Researcher: Which surface of the target does this binder cover?

Modeller: A helical face of phage tail assembly chaperone G from Weissella ceti, where alanines and larger hydrophobic residues lie among polar and charged ones. The structures and outcomes here all come from computation, and none has been checked by experiment.

Researcher: The target sequence is: MLEIKIRNLETGKDELVTKDFISLREVIKWLEYEEKLASIFAQQAEWELYVKRANDGDNMDDVPVPEVPDIPSSTEIFKERLRMIADLFNDKRVTVDALLEGANAMDKIIPYVQTYVMDQYSKNDKREVPGKD

The starting 70-residue minibinder is: SKEVIEPLKEAIEVLEEILEEAEEEKEEEGGDGGEDVDSLEIKIFEIEEQLSTLIHALQFLIRIEEREEN

The first round makes E46D/R63V in the binder's helix 2. What do the original residues touch?

Modeller: The starting design has no reliable placement on the target, so no contacts can be assigned. The pair is predicted to be tolerated, with no real change. The placement stays uncertain, and the start remains the current lead, the design each round builds on.

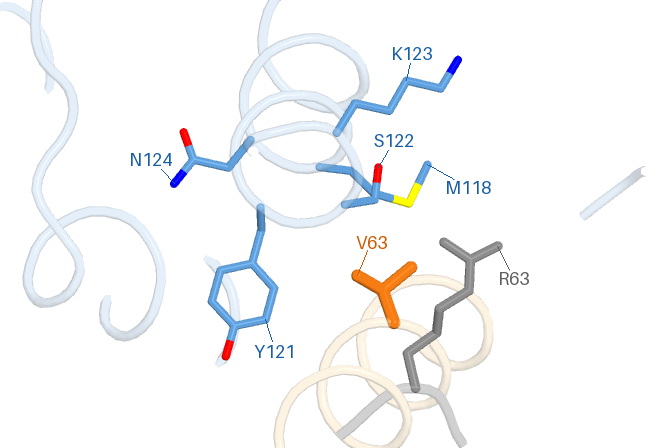
Binder R63V near target M118, Y121 and S122, with the old side chain gray, the new one orange and target residues blue. These views use one predicted model apiece and draw its polar contacts as dashes; some don't hold up in repeat predictions, and the text doesn't count them.

Researcher: What about Q50I/F60Y, on the same helix?

Modeller: That is a predicted loss, so the pair is dropped. Neither design docks convincingly, and the two effects cannot be separated.

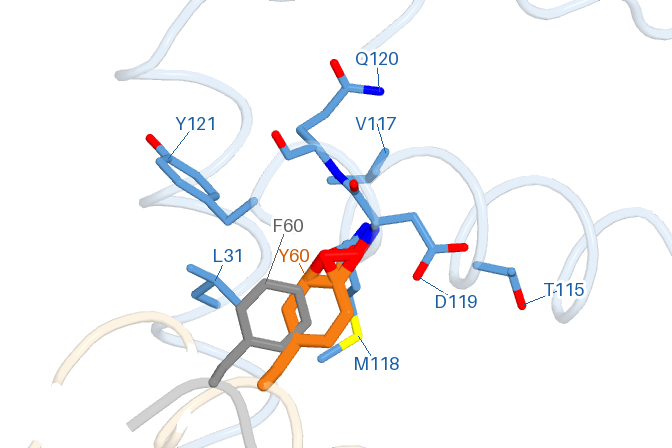
Binder F60Y near target L31, M118 and Y121.

Researcher: And R63M alone?

Modeller: Trading that charge for a flexible hydrophobic chain is predicted to be neutral. There is still no clear binding mode, and the current lead stays.

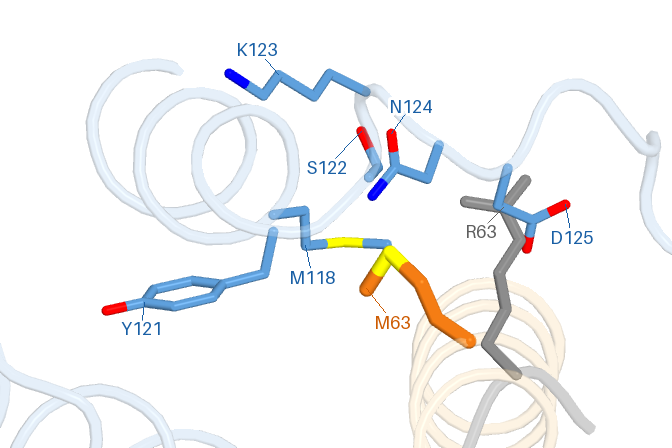
Binder R63M near target Y121, S122 and D125.

Researcher: Q50H swaps an amide for a polar ring. How does it fare?

Modeller: It is expected to hurt, so Q50 stays. Without a trustworthy pose, the reason is unclear.

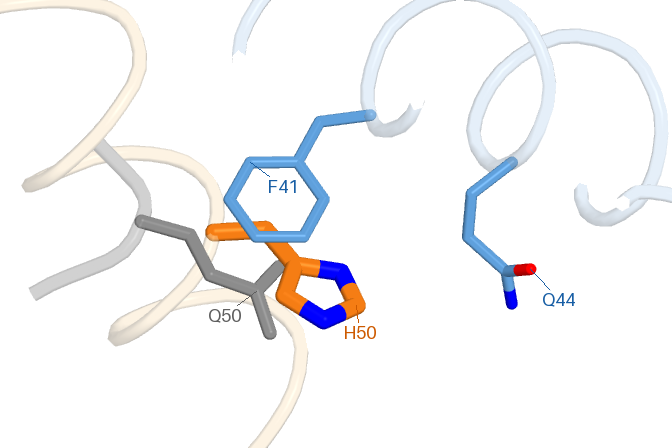
Binder Q50H near target F41 and Q44.

Researcher: A57M lengthens a small side chain in helix 2. What happens?

Modeller: A large predicted gain makes this the current lead. The binder now has a defined pose, with M57 against target E34, E35 and A38. Methionine probably reaches over the small alanine and along the glutamates' carbon chains, filling space that A57 could not.

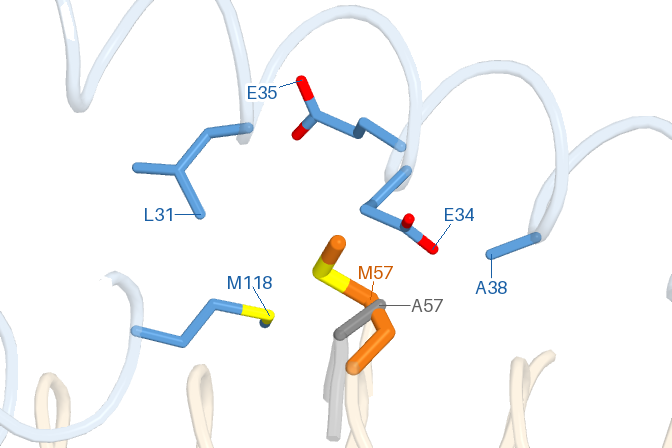
Binder A57M near target E34, E35 and A38.

Researcher: With M57 in place, what does F60L do?

Modeller: F60, a turn further along, lies against target L31, M118, Y121 and S122. The leucine version is predicted to bind worse. It keeps only L31 and M118, suggesting that it takes a broad ring to span this patch.

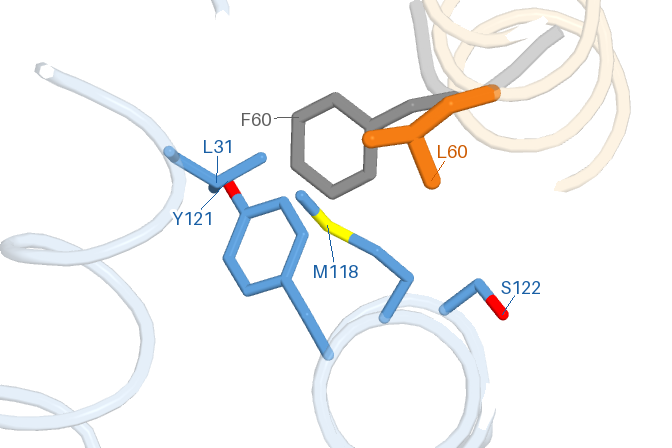
Binder F60L near target L31, M118, Y121 and S122.

Researcher: And the opposite exchange, L54F?

Modeller: L54, in helix 2, rests on target A38 and F41. Phenylalanine is predicted to be very damaging, and the pose becomes uncertain again. The ring may be too bulky for such a close fit.

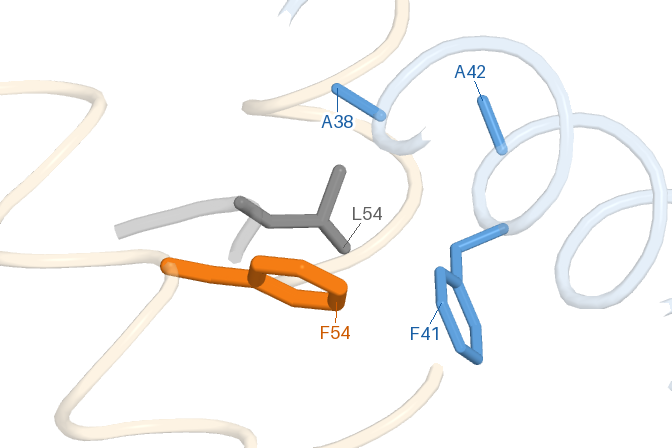
Binder L54F near target A38, F41 and A42.

Researcher: Over in helix 1, E21K reverses a charge. Does E21 have a partner?

Modeller: It forms a salt bridge with target K52. The reversal is expected to hurt. K21 finds no lasting contact, consistent with replacing an attractive pair by two positive charges.

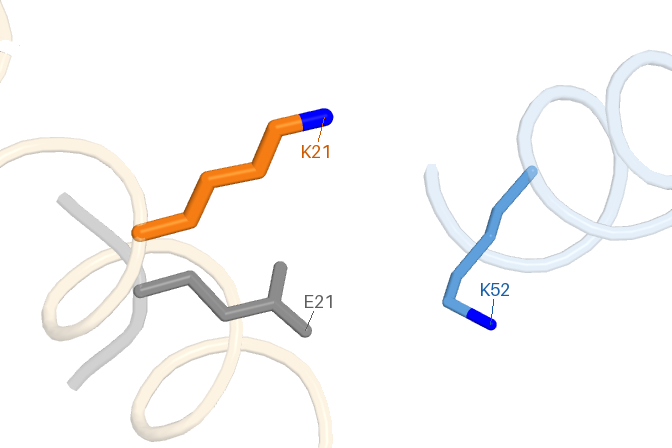
Binder E21K near target K52.

Researcher: This round makes Q50I by itself, on the M57 design. What is the result?

Modeller: Q50 leans on target F41, and isoleucine brings a large predicted loss. No dependable pose remains. A hydrophobic residue might seem natural beside F41, but branching near the backbone may fit poorly. Given the earlier histidine result, glutamine's slender, flexible shape may be what counts.

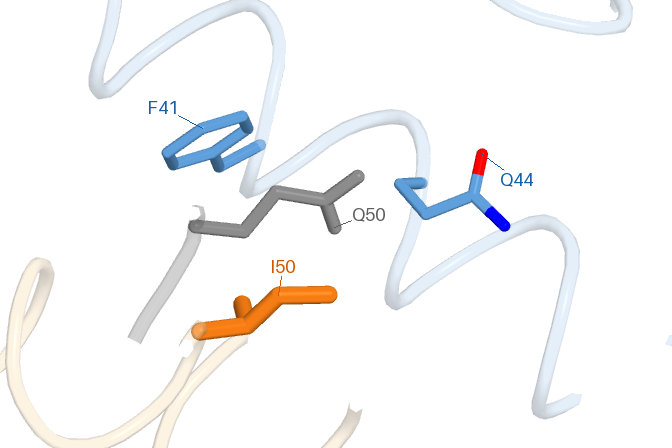
Binder Q50I near target F41 and Q44.

Researcher: What about R67A, near the end of helix 2?

Modeller: R67 hydrogen bonds to the backbone of target Y121. Shortening it is predicted to be damaging. Alanine makes no persistent contact, so the long arginine probably helps tether this end of the helix.

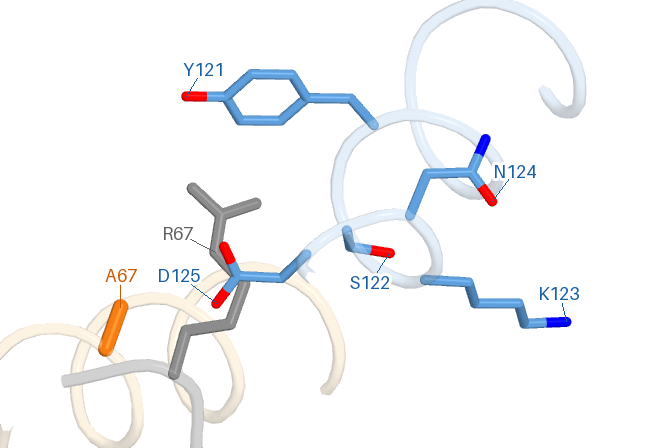
Binder R67A near target Y121, S122 and D125.

Researcher: How does I18H fare in helix 1?

Modeller: I18 sits against target E48. With histidine the design is predicted to bind worse, so the current lead still carries only A57M. H18 keeps that contact and adds a hydrogen bond to E48, while binder R63 gains one to target S122. However, binder L15 loses target A45, and binder E21 loses its bridge to target K52. The new bonds seem not to repay that disturbance.

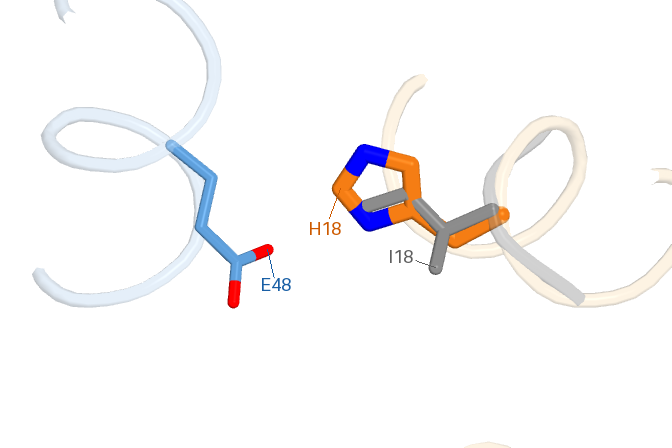
Binder I18H near target E48, with the old binder laid onto the new pose.

Researcher: L15K puts a charge one turn away. What does it replace?

Modeller: A hydrophobic contact with target A45. The mutation is expected to help greatly and joins A57M in the current lead. K15 still covers A45, and adds a hydrogen bond to target Q44 and a salt bridge with target E48. Its carbon chain apparently does leucine's job while its charged tip reaches the polar neighbours.

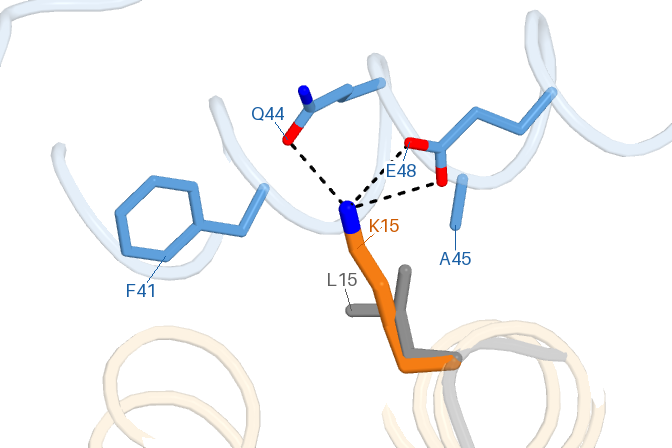
Binder L15K near target Q44, A45 and E48.

Researcher: And next door, V14M?

Modeller: V14 nestles against target A45 and L49. Methionine is predicted to be strongly damaging. It touches the same two residues, so the contacts do not explain the loss.

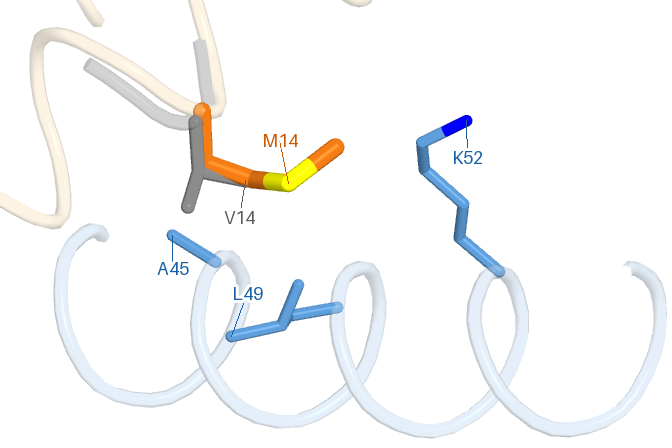
Binder V14M near target A45, L49 and K52.

Researcher: What does K15N do?

Modeller: It replaces the lysine that engages target Q44, A45 and E48, and the predicted loss is large. Asparagine only grazes A45, and the hydrogen bond and salt bridge vanish, although binder L8 picks up target A38. Polarity alone seems insufficient without lysine's reach and charge.

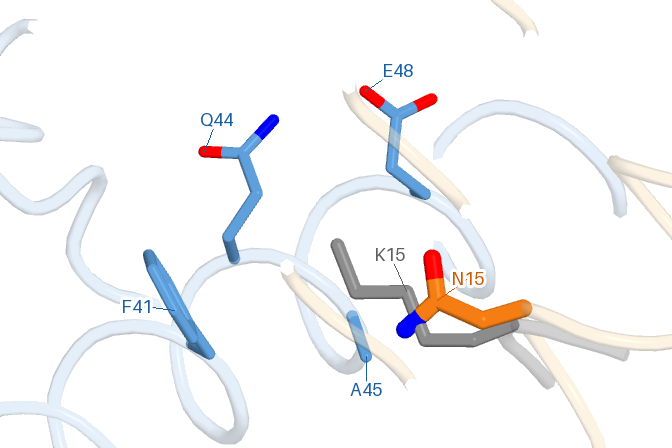
Binder K15N near target Q44, A45 and E48.

Researcher: V14F puts a ring where valine meets target A45 and L49. How does that compare?

Modeller: It is expected to hurt, so V14 stays. F14 keeps both partners and adds target E48, but binder I18 loses its hold on E48. Both larger replacements may disturb a fit suited to compact valine, though size cannot be everything, since methionine does more harm.

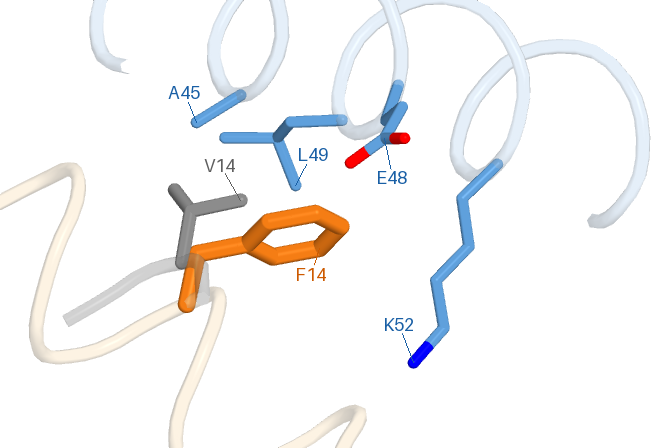
Binder V14F near target A45, E48 and L49.

Researcher: Back in helix 2, what about H56F/R63Y?

Modeller: H56 touches target Q114 and M118 and hydrogen bonds to Q114. R63 forms a salt bridge with target D119 and rests on S122. The pair is predicted to be tolerated, without benefit, and is not carried forward. F56 contacts target L31, E34, Q114 and M118, while Y63 lies against target Y121 and S122 and hydrogen bonds to the Y121 backbone. These additions may roughly offset the lost polar interactions.

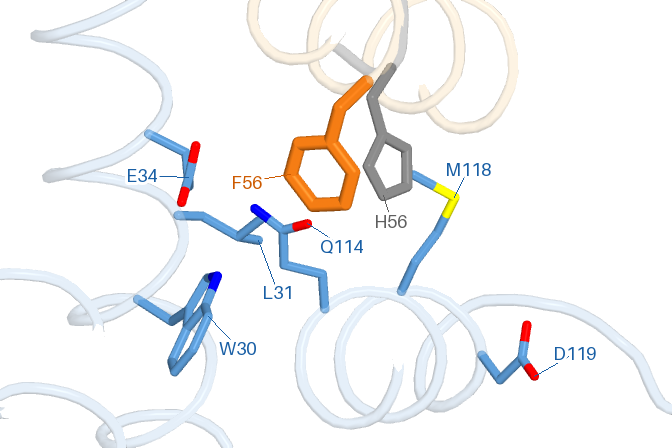
Binder H56F near target L31, E34, Q114 and M118.

Researcher: E10K/H56R changes both helices. What follows?

Modeller: E10 has no consistent target partner, while H56 has its contacts with target Q114 and M118. Together the mutations are predicted to be advantageous, and both enter the current lead. K10 just brushes target L49. R56 stays against Q114 and M118 and now hydrogen bonds to target T115. That bond could matter, as could extra positive charge near a surface with several acidic residues, but neither mutation can be credited alone.

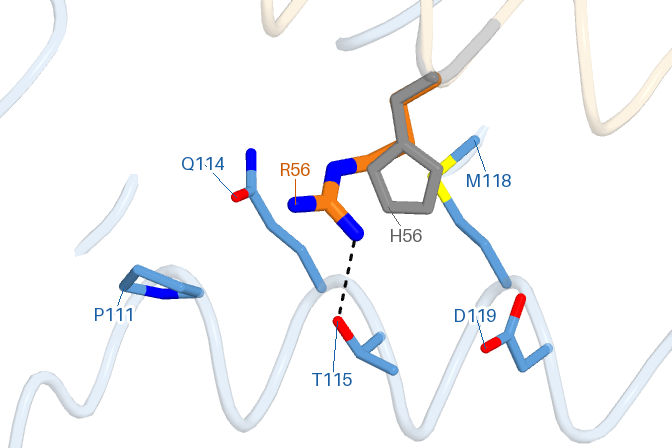
Binder H56R near target Q114, T115 and M118.

Researcher: How about A11I, in helix 1?

Modeller: A11 faces target A42 directly. The isoleucine design is predicted to bind far worse. I11 still touches A42, but binder L54 no longer does, so the extra bulk may prop the surfaces apart.

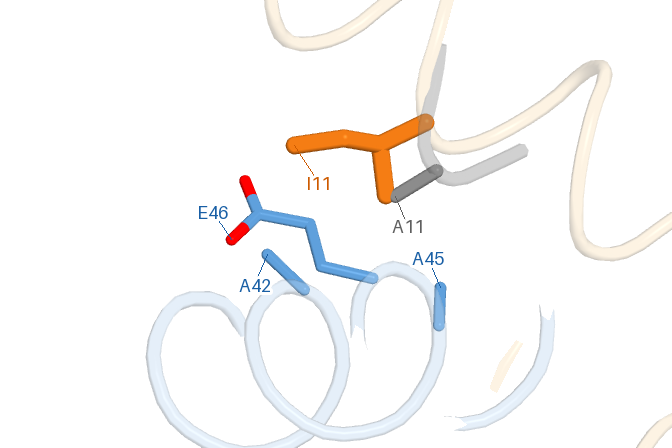
Binder A11I near target A42, A45 and E46.

Researcher: And R56H/F60R?

Modeller: R56 engages target Q114, T115 and M118, and F60 covers target L31, M118 and Y121. The pair is expected to hurt badly. H56 holds no stable contact. R60 keeps M118 and forms a salt bridge with target D119 but gives up L31 and Y121, and binder L54 loses target A42. Lost aromatic packing is a plausible cause, in line with F60L, though either mutation could contribute.

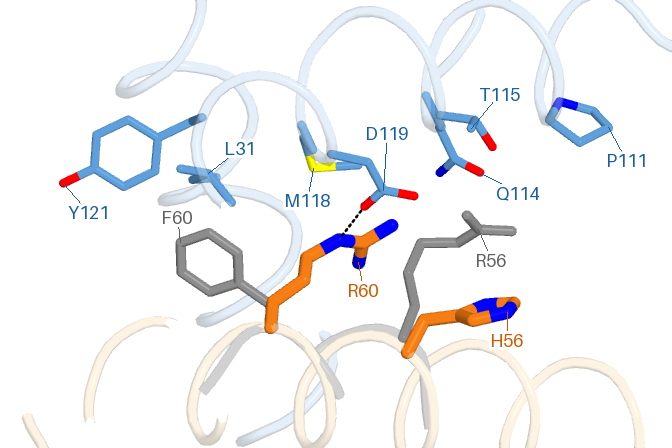
Binder R56H/F60R near target L31, Q114, M118, D119 and Y121.

Researcher: Which design comes out best overall?

Modeller: The one carrying E10K/L15K/H56R/A57M. It is predicted to bind far better than the start, with a confidently modelled interface.

Its sequence is: SKEVIEPLKKAIEVKEEILEEAEEEKEEEGGDGGEDVDSLEIKIFEIEEQLSTLIRMLQFLIRIEEREEN

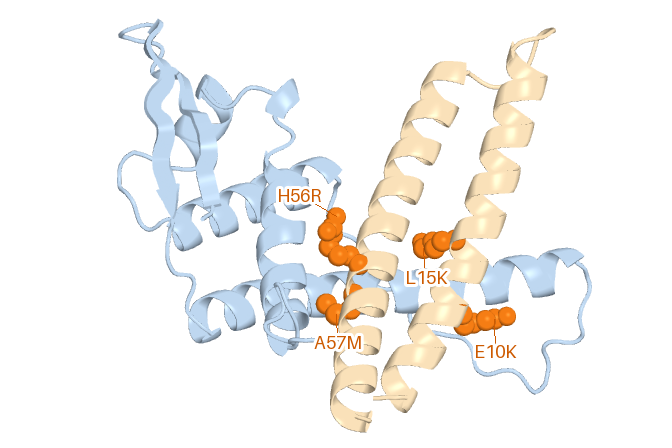
The final complex, with the target pale blue, the binder pale orange and the side chains of E10K/L15K/H56R/A57M as orange spheres.

Researcher: So what does this target want from a binder?

Modeller: The predictions favor a closely fitted hydrophobic centre on the binder's helix 2: methionine at 57 over target E34, E35 and A38, leucine at 54 on target A38, F41 and A42, and phenylalanine at 60 across target L31, M118 and Y121. Binder Q50 suits target F41. Binder T53 also meets F41 and hydrogen bonds to target R81, though no round varies it. On helix 1, alanine at 11, valine at 14 and isoleucine at 18 are preferred.

Around that centre, they favor charged side chains with reach: binder K15 for target Q44 and E48, binder E21, alongside E17, for target K52, and binder R67, which finally pairs with target D125. Binder positions 56 and 63 appear more permissive, taking arginines or, as a pair, aromatic rings.

They argue against adding bulk at binder positions 11, 14 or 54, placing isoleucine or histidine at 50, shortening 15 or 67, reversing the charge at 21, or removing the ring at 60. They also discourage gaining a new contact at the cost of those its neighbours already make.